Scientist: The target is a bacterial DUF1289 domain-containing protein. Its site combines a helical surface with loops near the N-terminus, and the binder is a nanobody.

Target sequence: MNQSITTTKNRATKPGSIKPNTTEAMRSLLSEIRRCIPLDLPEASLCGGKCLGCSKKMLEMLDTEVCFWESRLDDEVPGLADLKSLQRLAERTHKILKRNQLV

Starting nanobody: QVQLQESGGGSVQAGGSLTLSCAASGYTSLIISMGWFRQAPGKENEGVAAIELLISSTTYADSVKGRFTISRDNAKDTVYLRMNSLKPEDTAIYYCASRLYTNTDPDEYDYWGQGTQVTVSS

Predicted structure:
């Protein structure tokens, strides 16, 4: 079946597991955060200007959570609440960076 | 498993407006992206608009840019497609779709709604 943009589909061709694979979901979320949010912005980029201190604090909080899960995924299975919490922190961080013209 | 329910379809005259809604339920914490697709009779399914939920990044088909807006309700797992300046060629069944974090192909969607009909008469 060809529906797409270009993907289509027919749900029968993608039988999901009965339980969600939250570890794979967290790995994907961590990768997406690093792709979209510059966790490694140099401090010189964050100095000066209005509200740039808020950007630094949010980046530090997000970096801490990203590193925590990157180091723990072989040992700890994240819950759905962990995914939602990290997603919301990343969304808030990106919004603040965008407001401060850092992304 | 994720379930998607579209609503808001109907008939409207050319130049009119409609807003479609898509409510997601189930394991919605796994959704990374939601989009709208449409299929007119005798044509292949085409992408209309998509939103990546992490940064609210939106994309649109060229044929709807400037007329359609995709948005989300942060408090609910609901995505909207506001359609303005509708044309007869916008007539189609519109489908909501979601992509999960476990799917690495950004053009592939995992779950689909049943569709809602939009008919634009001249």
């Amino acid at each position: 079946m060809n529906q797409s943009i270009t993907t289509t589909k027919n749900r029968a061709t993608k039988p999901g597991s009965i339980k969600p694979n939250t570890t794979e979901a967290m790995r994907s979320l961590l990768s997406e955060i690093r792709r979209c949010i510059p966790l490694d912005l140099p401090e010189a980029s964050l100095c000066g200007g209005k509200c740039l201190g808020c950007s630094k604090k949010m980046l530090e909080m997000l970096d801490t959570e990203v590193c925590f899960w990157e180091s723990r995924l072989d040992d700890e299975v994240p819950g759905l609440a962990d995914l939602k919490s990290l997603q919301r922190l990343a969304e808030r961080t990106h919004k603040i960076l965008k407001r401060n013209q850092l992304v | 498993q994720v379930q998607l329910q579209e609503s808001g379809g109907g008939s409207v005259q050319a130049g009119g407006s409609l807003t479609l809604s898509c409510a997601a339920s189930g394991y919605t914490s796994l959704i990374i992206s939601m989009g709208w697709f449409r299929q007119a009779p005798g044509k292949e399914n085409e992408g209309v608009a998509a939103i990546e939920l992490l940064i609210s990044s939106t994309t649109y088909a060229d044929s709807v840019k400037g007329r359609f807006t995709i948005s989300r309700d942060n408090a609910k797992d609901t995505v909207y497609l506001r359609m303005n300046s509708l044309k007869p060629e916008d007539t189609a069944i519109y489908y909501c779709a979601s992509r999960l974090y476990t799917n690495t192909d950004p053009d592939e969607y995992d779950y689909w709604g049943q569709g809602t009909q939009v008919t634009v008469s001249s």

Numbering runs sequentially along each chain, without an antibody scheme. How do the two fit together?

Colleague: The structures and outcomes are computed rather than measured, so read every effect on binding as a prediction. The nanobody's CDR1 lies against target P20 and L80, CDR2 covers the area around target I33, C36 and H94, and CDR3 rests on the helix bearing target E24 to L29. Framework residues R72 and D77 form salt bridges with target E91 and K84.

Scientist: What does Y101K in CDR3 do?

Colleague: It comes out behind in the prediction. The tyrosine nestles against target A25, S28 and L29, with a backbone hydrogen bond to S28. With lysine, the nanobody has no reliable placement. A flexible, charged chain is probably a poor substitute for a ring on this uncharged patch, so tyrosine stays.

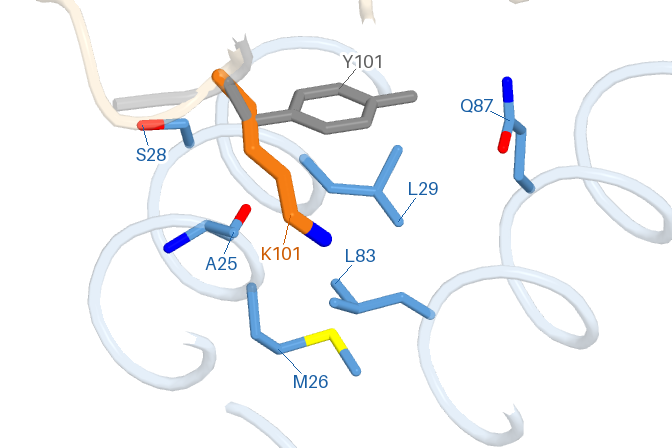
Y101K laid onto the earlier pose near target A25, S28 and L29, with the old side chain gray, the new one orange and target residues blue. Each close-up shows one of several predicted models, with close polar atoms joined by dashes; a bond that most other predictions lack is treated as absent in the text.

Scientist: And I32S, in CDR1?

Colleague: That is predicted to stabilize the complex greatly. The isoleucine only grazes target E32, and serine makes no lasting contact, so the contacts don't explain the gain. Removing a greasy group beside a charge may help, or the loop may settle differently. This becomes the working design.

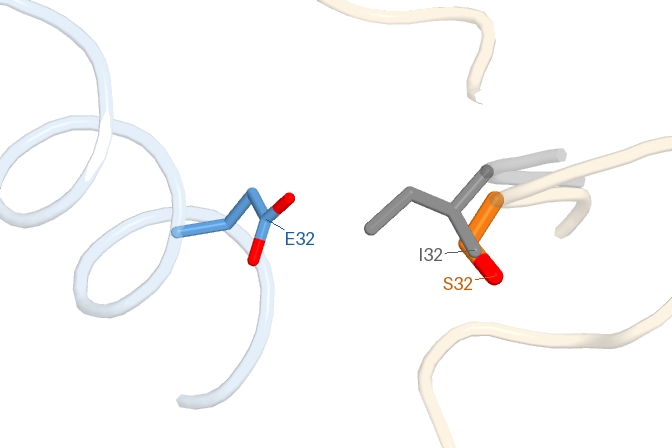
The nanobody's I32S swap beside target E32.

Scientist: Suppose it takes S29I in CDR1, with Y101V, P106F and Y109W in CDR3?

Colleague: The set is predicted to be very damaging, and is dropped. In the working design, S29 hydrogen-bonds to the backbone of target L80, Y101 covers its helical patch, and Y109 pairs backbones with target R11, while P106 has no steady partner. The variant cannot be placed with confidence. Losing the serine hydroxyl or the ring at 101 could matter, but neither is isolated.

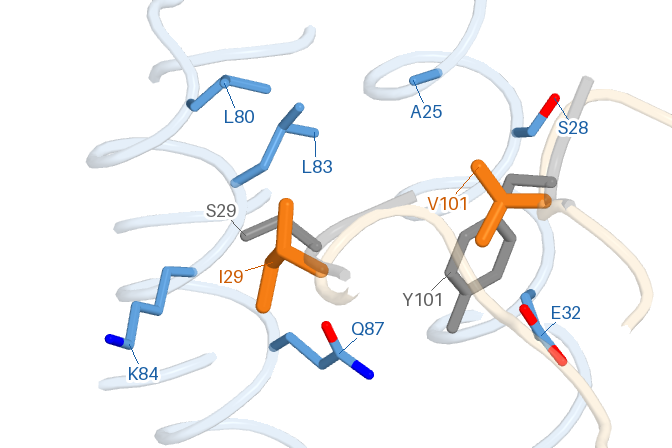
Y101V and S29I, with target residues including A25, S28, L80 and Q87.

Scientist: How about A50S in CDR2, plus R99L, Y109F and Y111R in CDR3?

Colleague: Together they are predicted to be tolerated, with no real gain, so the working design stands. Position 50 loses a faint touch on target I5, 109 its backbone bond to target R11, and 111 its contact with target T13. Position 99 stays unengaged. The nanobody shifts, and its T102 leaves target E24 while its Y101 gains packing and a hydrogen bond with target E32, which may offset the losses.

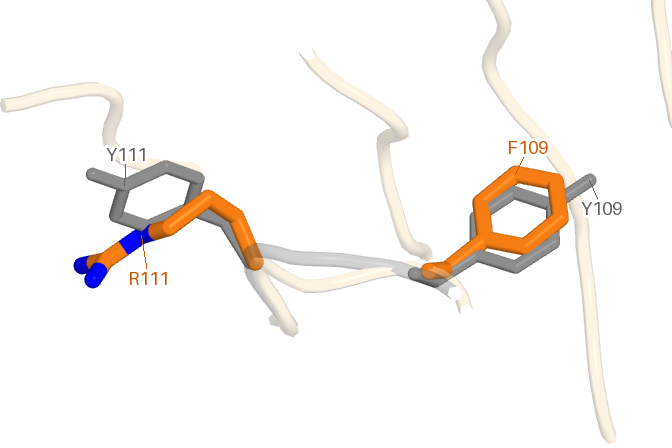
Y109F and Y111R, with the old binder laid onto the new pose and no target residue close enough to draw.

Scientist: What happens with Y27F, I55N, D107R and D110E, across all three loops?

Colleague: That design is expected to be a much weaker binder and isn't kept. Beforehand, Y27 lies against target P20 and L80, I55 against target C36 and H94, D107 bonds through its backbone to target T7, and D110 pairs with target R11. Afterward, no dependable pose emerges. Polar asparagine may suit the C36 patch poorly, though any of the swaps could contribute.

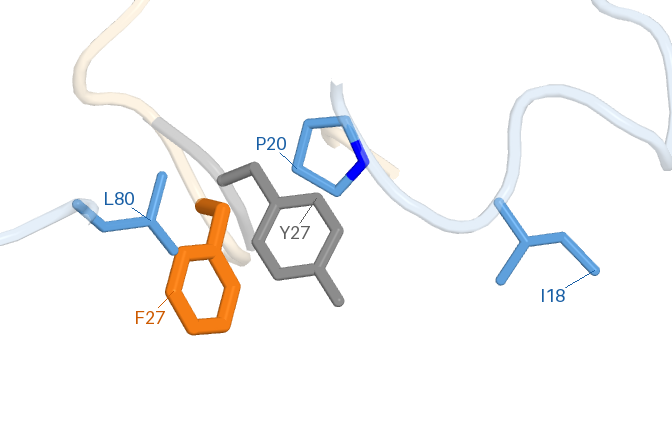
Y27F laid onto the earlier pose, beside target I18, P20 and L80.

Scientist: What about E52K in CDR2 with D107N in CDR3?

Colleague: The pair comes out ahead in the prediction and joins the working design. Nanobody E52 holds a negative charge near target E32, and lysine turns that repulsion into a salt bridge. Position 107 trades its backbone bond to target T7 for a light touch on T6. Target R11 loses nanobody E108 but gains hydrogen bonds from framework Q39 and Y95. The charge reversal is a plausible cause, but the swaps aren't separated.

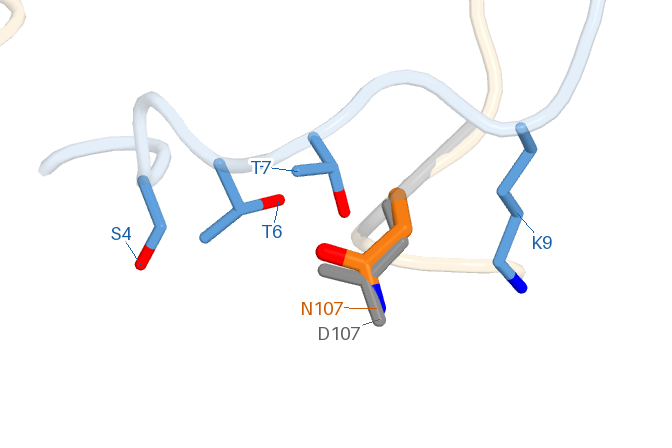
D107N near target S4, T6, T7 and K9.

Scientist: Does I55V in CDR2 change anything?

Colleague: It is predicted to be harmless but no improvement, so isoleucine stays. Valine is one carbon smaller and still meets target C36 and H94, suggesting that either branched, nonpolar side chain fits. Nanobody S29 also picks up contact with target K84.

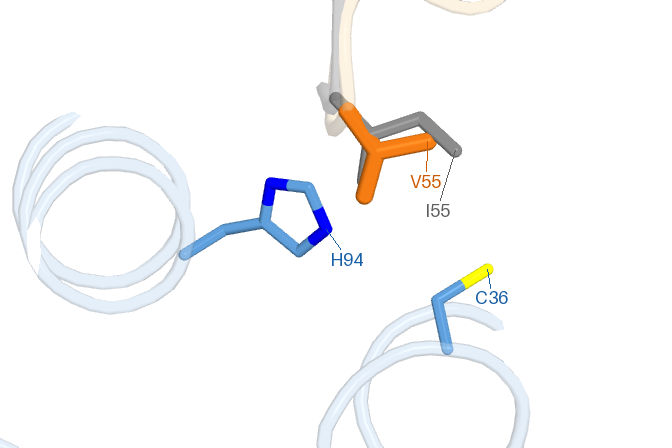
I55V beside target C36 and H94.

Scientist: And S57E, in the same loop?

Colleague: It comes out about level in the prediction and isn't adopted. Serine has no consistent partner, whereas glutamate forms a salt bridge with target R35, and nanobody F37 gains contact with target I5. The charge pair may only just repay the cost of shedding water.

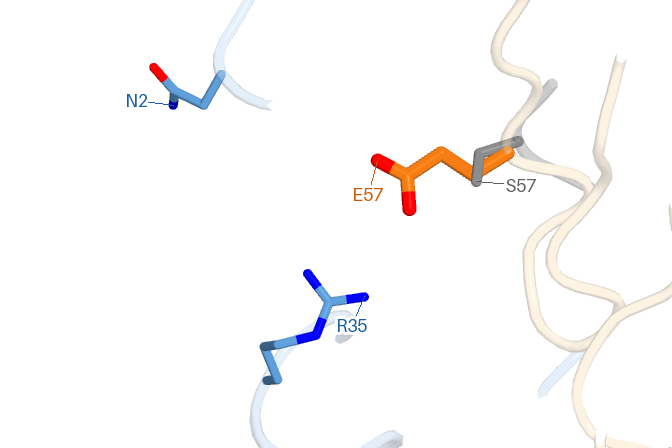
S57E with target N2 and R35.

Scientist: How does L30H in CDR1 fare with T102Y in CDR3?

Colleague: They are predicted to destabilize the complex severely, so both are discarded. Leucine offers a nonpolar surface to target P20 and L80, and the small threonine fits against target E24 and A25. The variant's position is uncertain. Histidine may be too polar, tyrosine too bulky, or both.

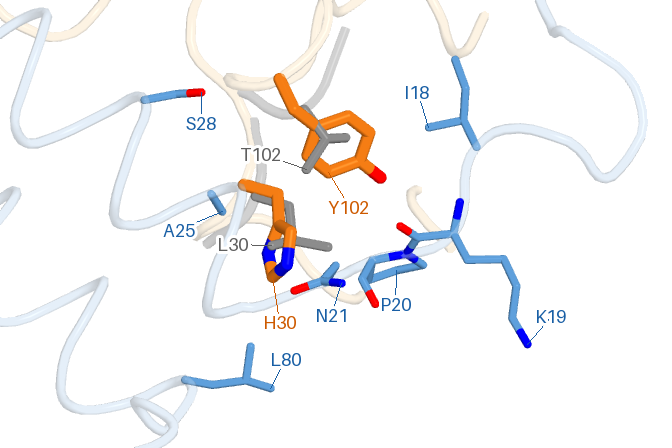
T102Y and L30H among target residues including P20, A25, S28 and L80.

Scientist: Take L54R and I55T in CDR2, with E108Y and D110Q in CDR3.

Colleague: That design falls far behind in the prediction and is set aside. L54 normally rests on target E32 and I33, and I55 on target C36 and H94. At target K14, E108 makes glancing contact while D110 packs and forms a backbone hydrogen bond. No trustworthy arrangement remains after the swaps. Making both nonpolar CDR2 residues polar is a likely cost, though the CDR3 changes may share the blame.

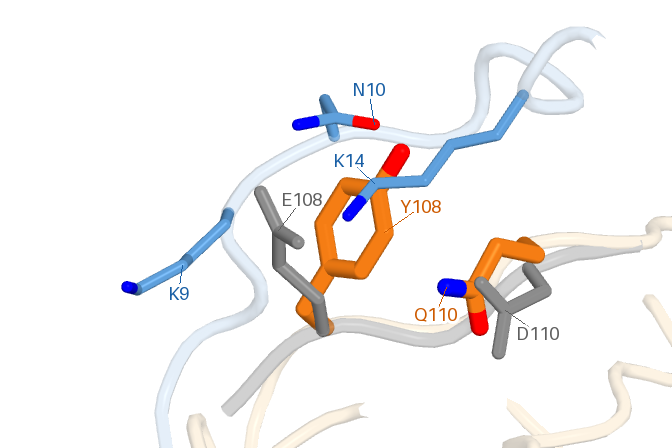
D110Q and E108Y laid onto the earlier pose, near target K9, N10 and K14.

Scientist: What of S29R in CDR1, with R99K, E108D and Y111F in CDR3?

Colleague: The combination is predicted to be very harmful, and none of it is kept. Arginine 29 retains the backbone bond to target Q87, but loses serine's bond to target L80 and brings positive charge beside target K84. That lysine loses its salt bridge with nanobody D77, so repulsion may be involved. Position 99 remains unengaged, 108 leaves target K14, and 111 exchanges packing on target T13 for a brush with A12. The Q39 and Y95 bonds to target R11 also disappear.

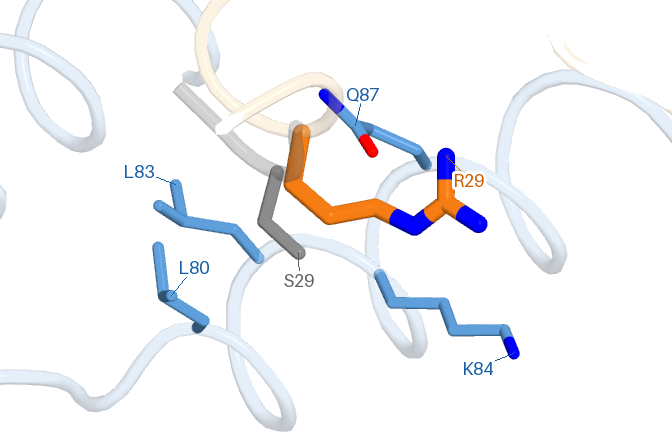
S29R beside target L80, L83, K84 and Q87.

Scientist: And S57I in CDR2 with N103F in CDR3?

Colleague: A much weaker binder is expected, so the working design is unchanged. Position 57 has no steady contact either way. Asparagine 103 skims target K14, while phenylalanine lies against target E24 and R27, and nanobody L54 gains target L29. However, hydrogen bonds vanish from S29 to target L80 and from Q39 and Y95 to target R11. The new packing may come at the expense of the wider fit.

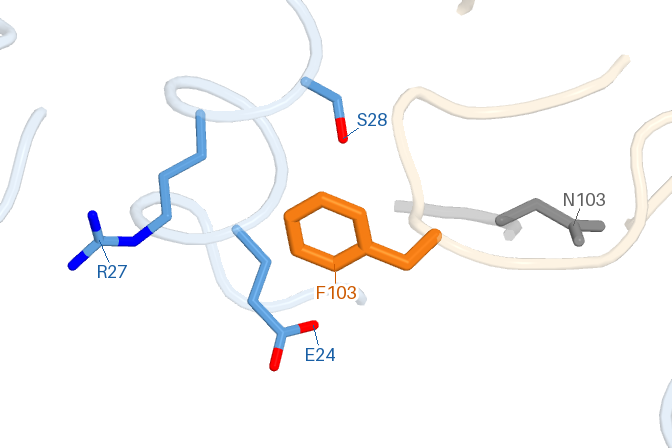
N103F near target E24, R27 and S28, with the old binder laid onto the new pose.

Scientist: What if I55V, S56G and S57E in CDR2 come together with D105N in CDR3?

Colleague: That is predicted to be advantageous, and all four enter the working design. Valine keeps target C36 and H94, and glutamate bridges to target R35, although it also sits near the negative target E32. Nanobody S29 gains target K84 and L54 gains target L29, while K52 approaches the positive target R35. Positions 56 and 105 have no steady partners before or after. Since I55V and S57E are each neutral alone, the gain may come from their pairing or from indirect effects of the other swaps.

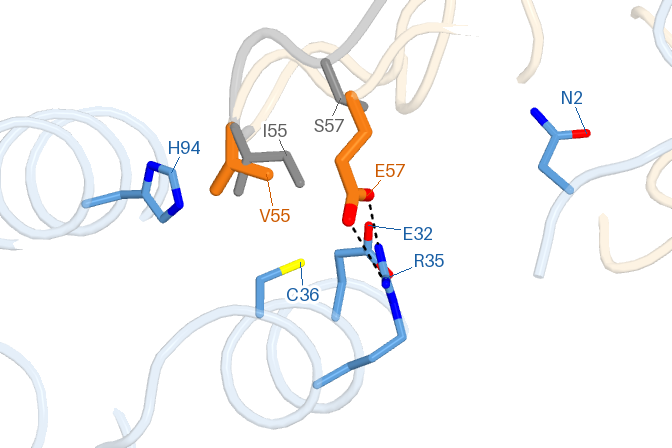
I55V and S57E with target N2, E32, R35, C36 and H94.

Scientist: How about L54W in CDR2, with T102D, D110E and Y111V in CDR3?

Colleague: This one comes out behind in the prediction and isn't retained. Tryptophan spreads further than leucine, reaching target C36, I37, E91 and H94 and hydrogen-bonding to target E32. Aspartate 102 trades target E24 for N21. But the pose moves, 110 loses its bonds to target K14, 111 leaves target T13, and V55 leaves target H94. A broader contact in one place apparently doesn't make up for the losses elsewhere.

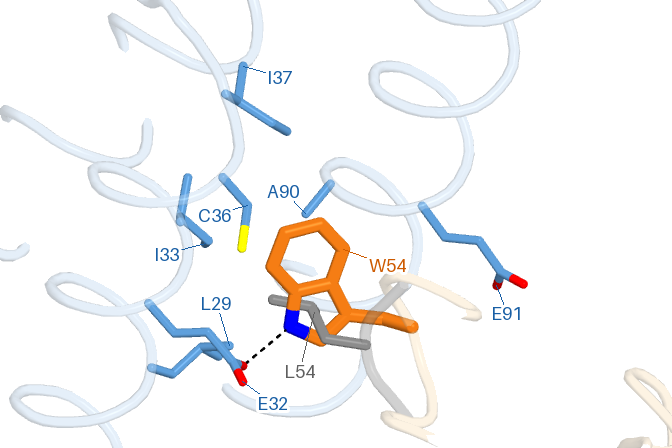
L54W amid target residues including L29, E32, I33, C36 and A90.

Scientist: What follows from S29D, L54T, E57M and D110S, spread over the three loops?

Colleague: They are predicted to destabilize the complex sharply and are left out. The swaps remove the hydroxyl that bonds to target L80, the leucine lying among target L29, I33 and A90, and the acids that pair with target R35 and K14. The variant finds no convincing placement, and the cost cannot be assigned to any single swap.

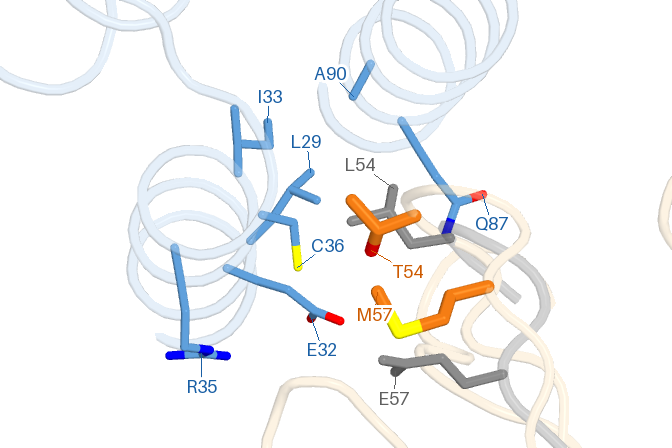
L54T and E57M with target residues including L29, I33, R35 and A90.

Scientist: And S29A in CDR1 with V55I in CDR2?

Colleague: The pair is predicted to be tolerated, without enough change to be adopted. Alanine loses the hydrogen bond to target L80 but rests against it and K84, keeping the backbone bond to target Q87. Isoleucine covers the same residues as valine, and nanobody E108 gains a salt bridge with target K14. Small size may matter more than the hydroxyl at 29.

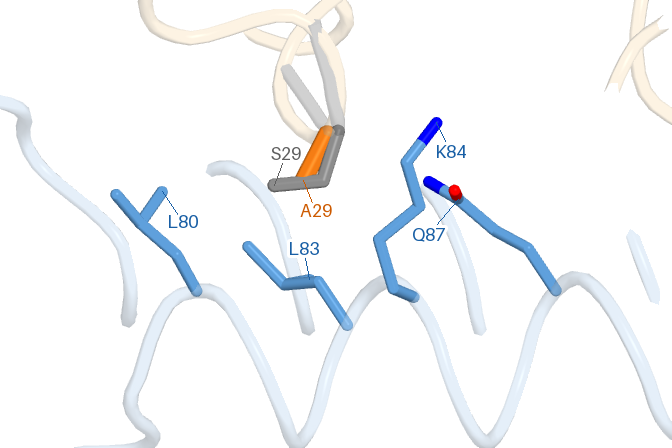
S29A beside target L80, L83, K84 and Q87.

Scientist: Which design is best overall?

Colleague: The one carrying I32S, E52K, I55V, S56G, S57E, D105N and D107N. It is expected to be a much stronger binder than the start, and its interface is modelled with confidence.

Final nanobody: QVQLQESGGGSVQAGGSLTLSCAASGYTSLISSMGWFRQAPGKENEGVAAIKLLVGETTYADSVKGRFTISRDNAKDTVYLRMNSLKPEDTAIYYCASRLYTNTNPNEYDYWGQGTQVTVSS

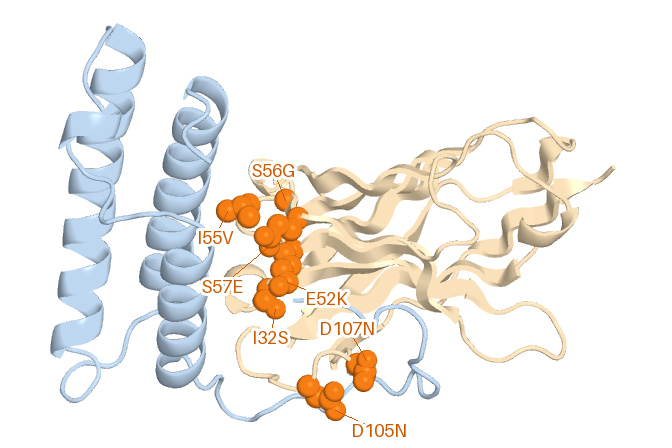
The whole final complex, with the target pale blue, the binder pale orange and side chains that differ from the start as orange spheres.

Scientist: So what does this target want from a binder?

Colleague: The predictions favor nonpolar cover for its helical surface: nanobody Y27 and L30 on target P20 and L80, leucine at 54 among target L29, I33 and A90, and valine or isoleucine at 55 against target C36 and H94. They favor tyrosine at 101, with compact T102 beside it, and small side chains at nanobody 29 and 32.

Around that core, the favored design has K52 and E57 by target E32 and R35, although K52's salt bridge doesn't persist in the final model. Nanobody D110 and Y111 hold target K14 and T13, while the framework supplies polar partners for target R11, K84 and E91.

The predictions argue against lysine at 101 and, less certainly because those swaps come in groups, against bulk or charge at 29, polar residues at 30, 54 and 55, and large rings that add local contact while bonds elsewhere are lost.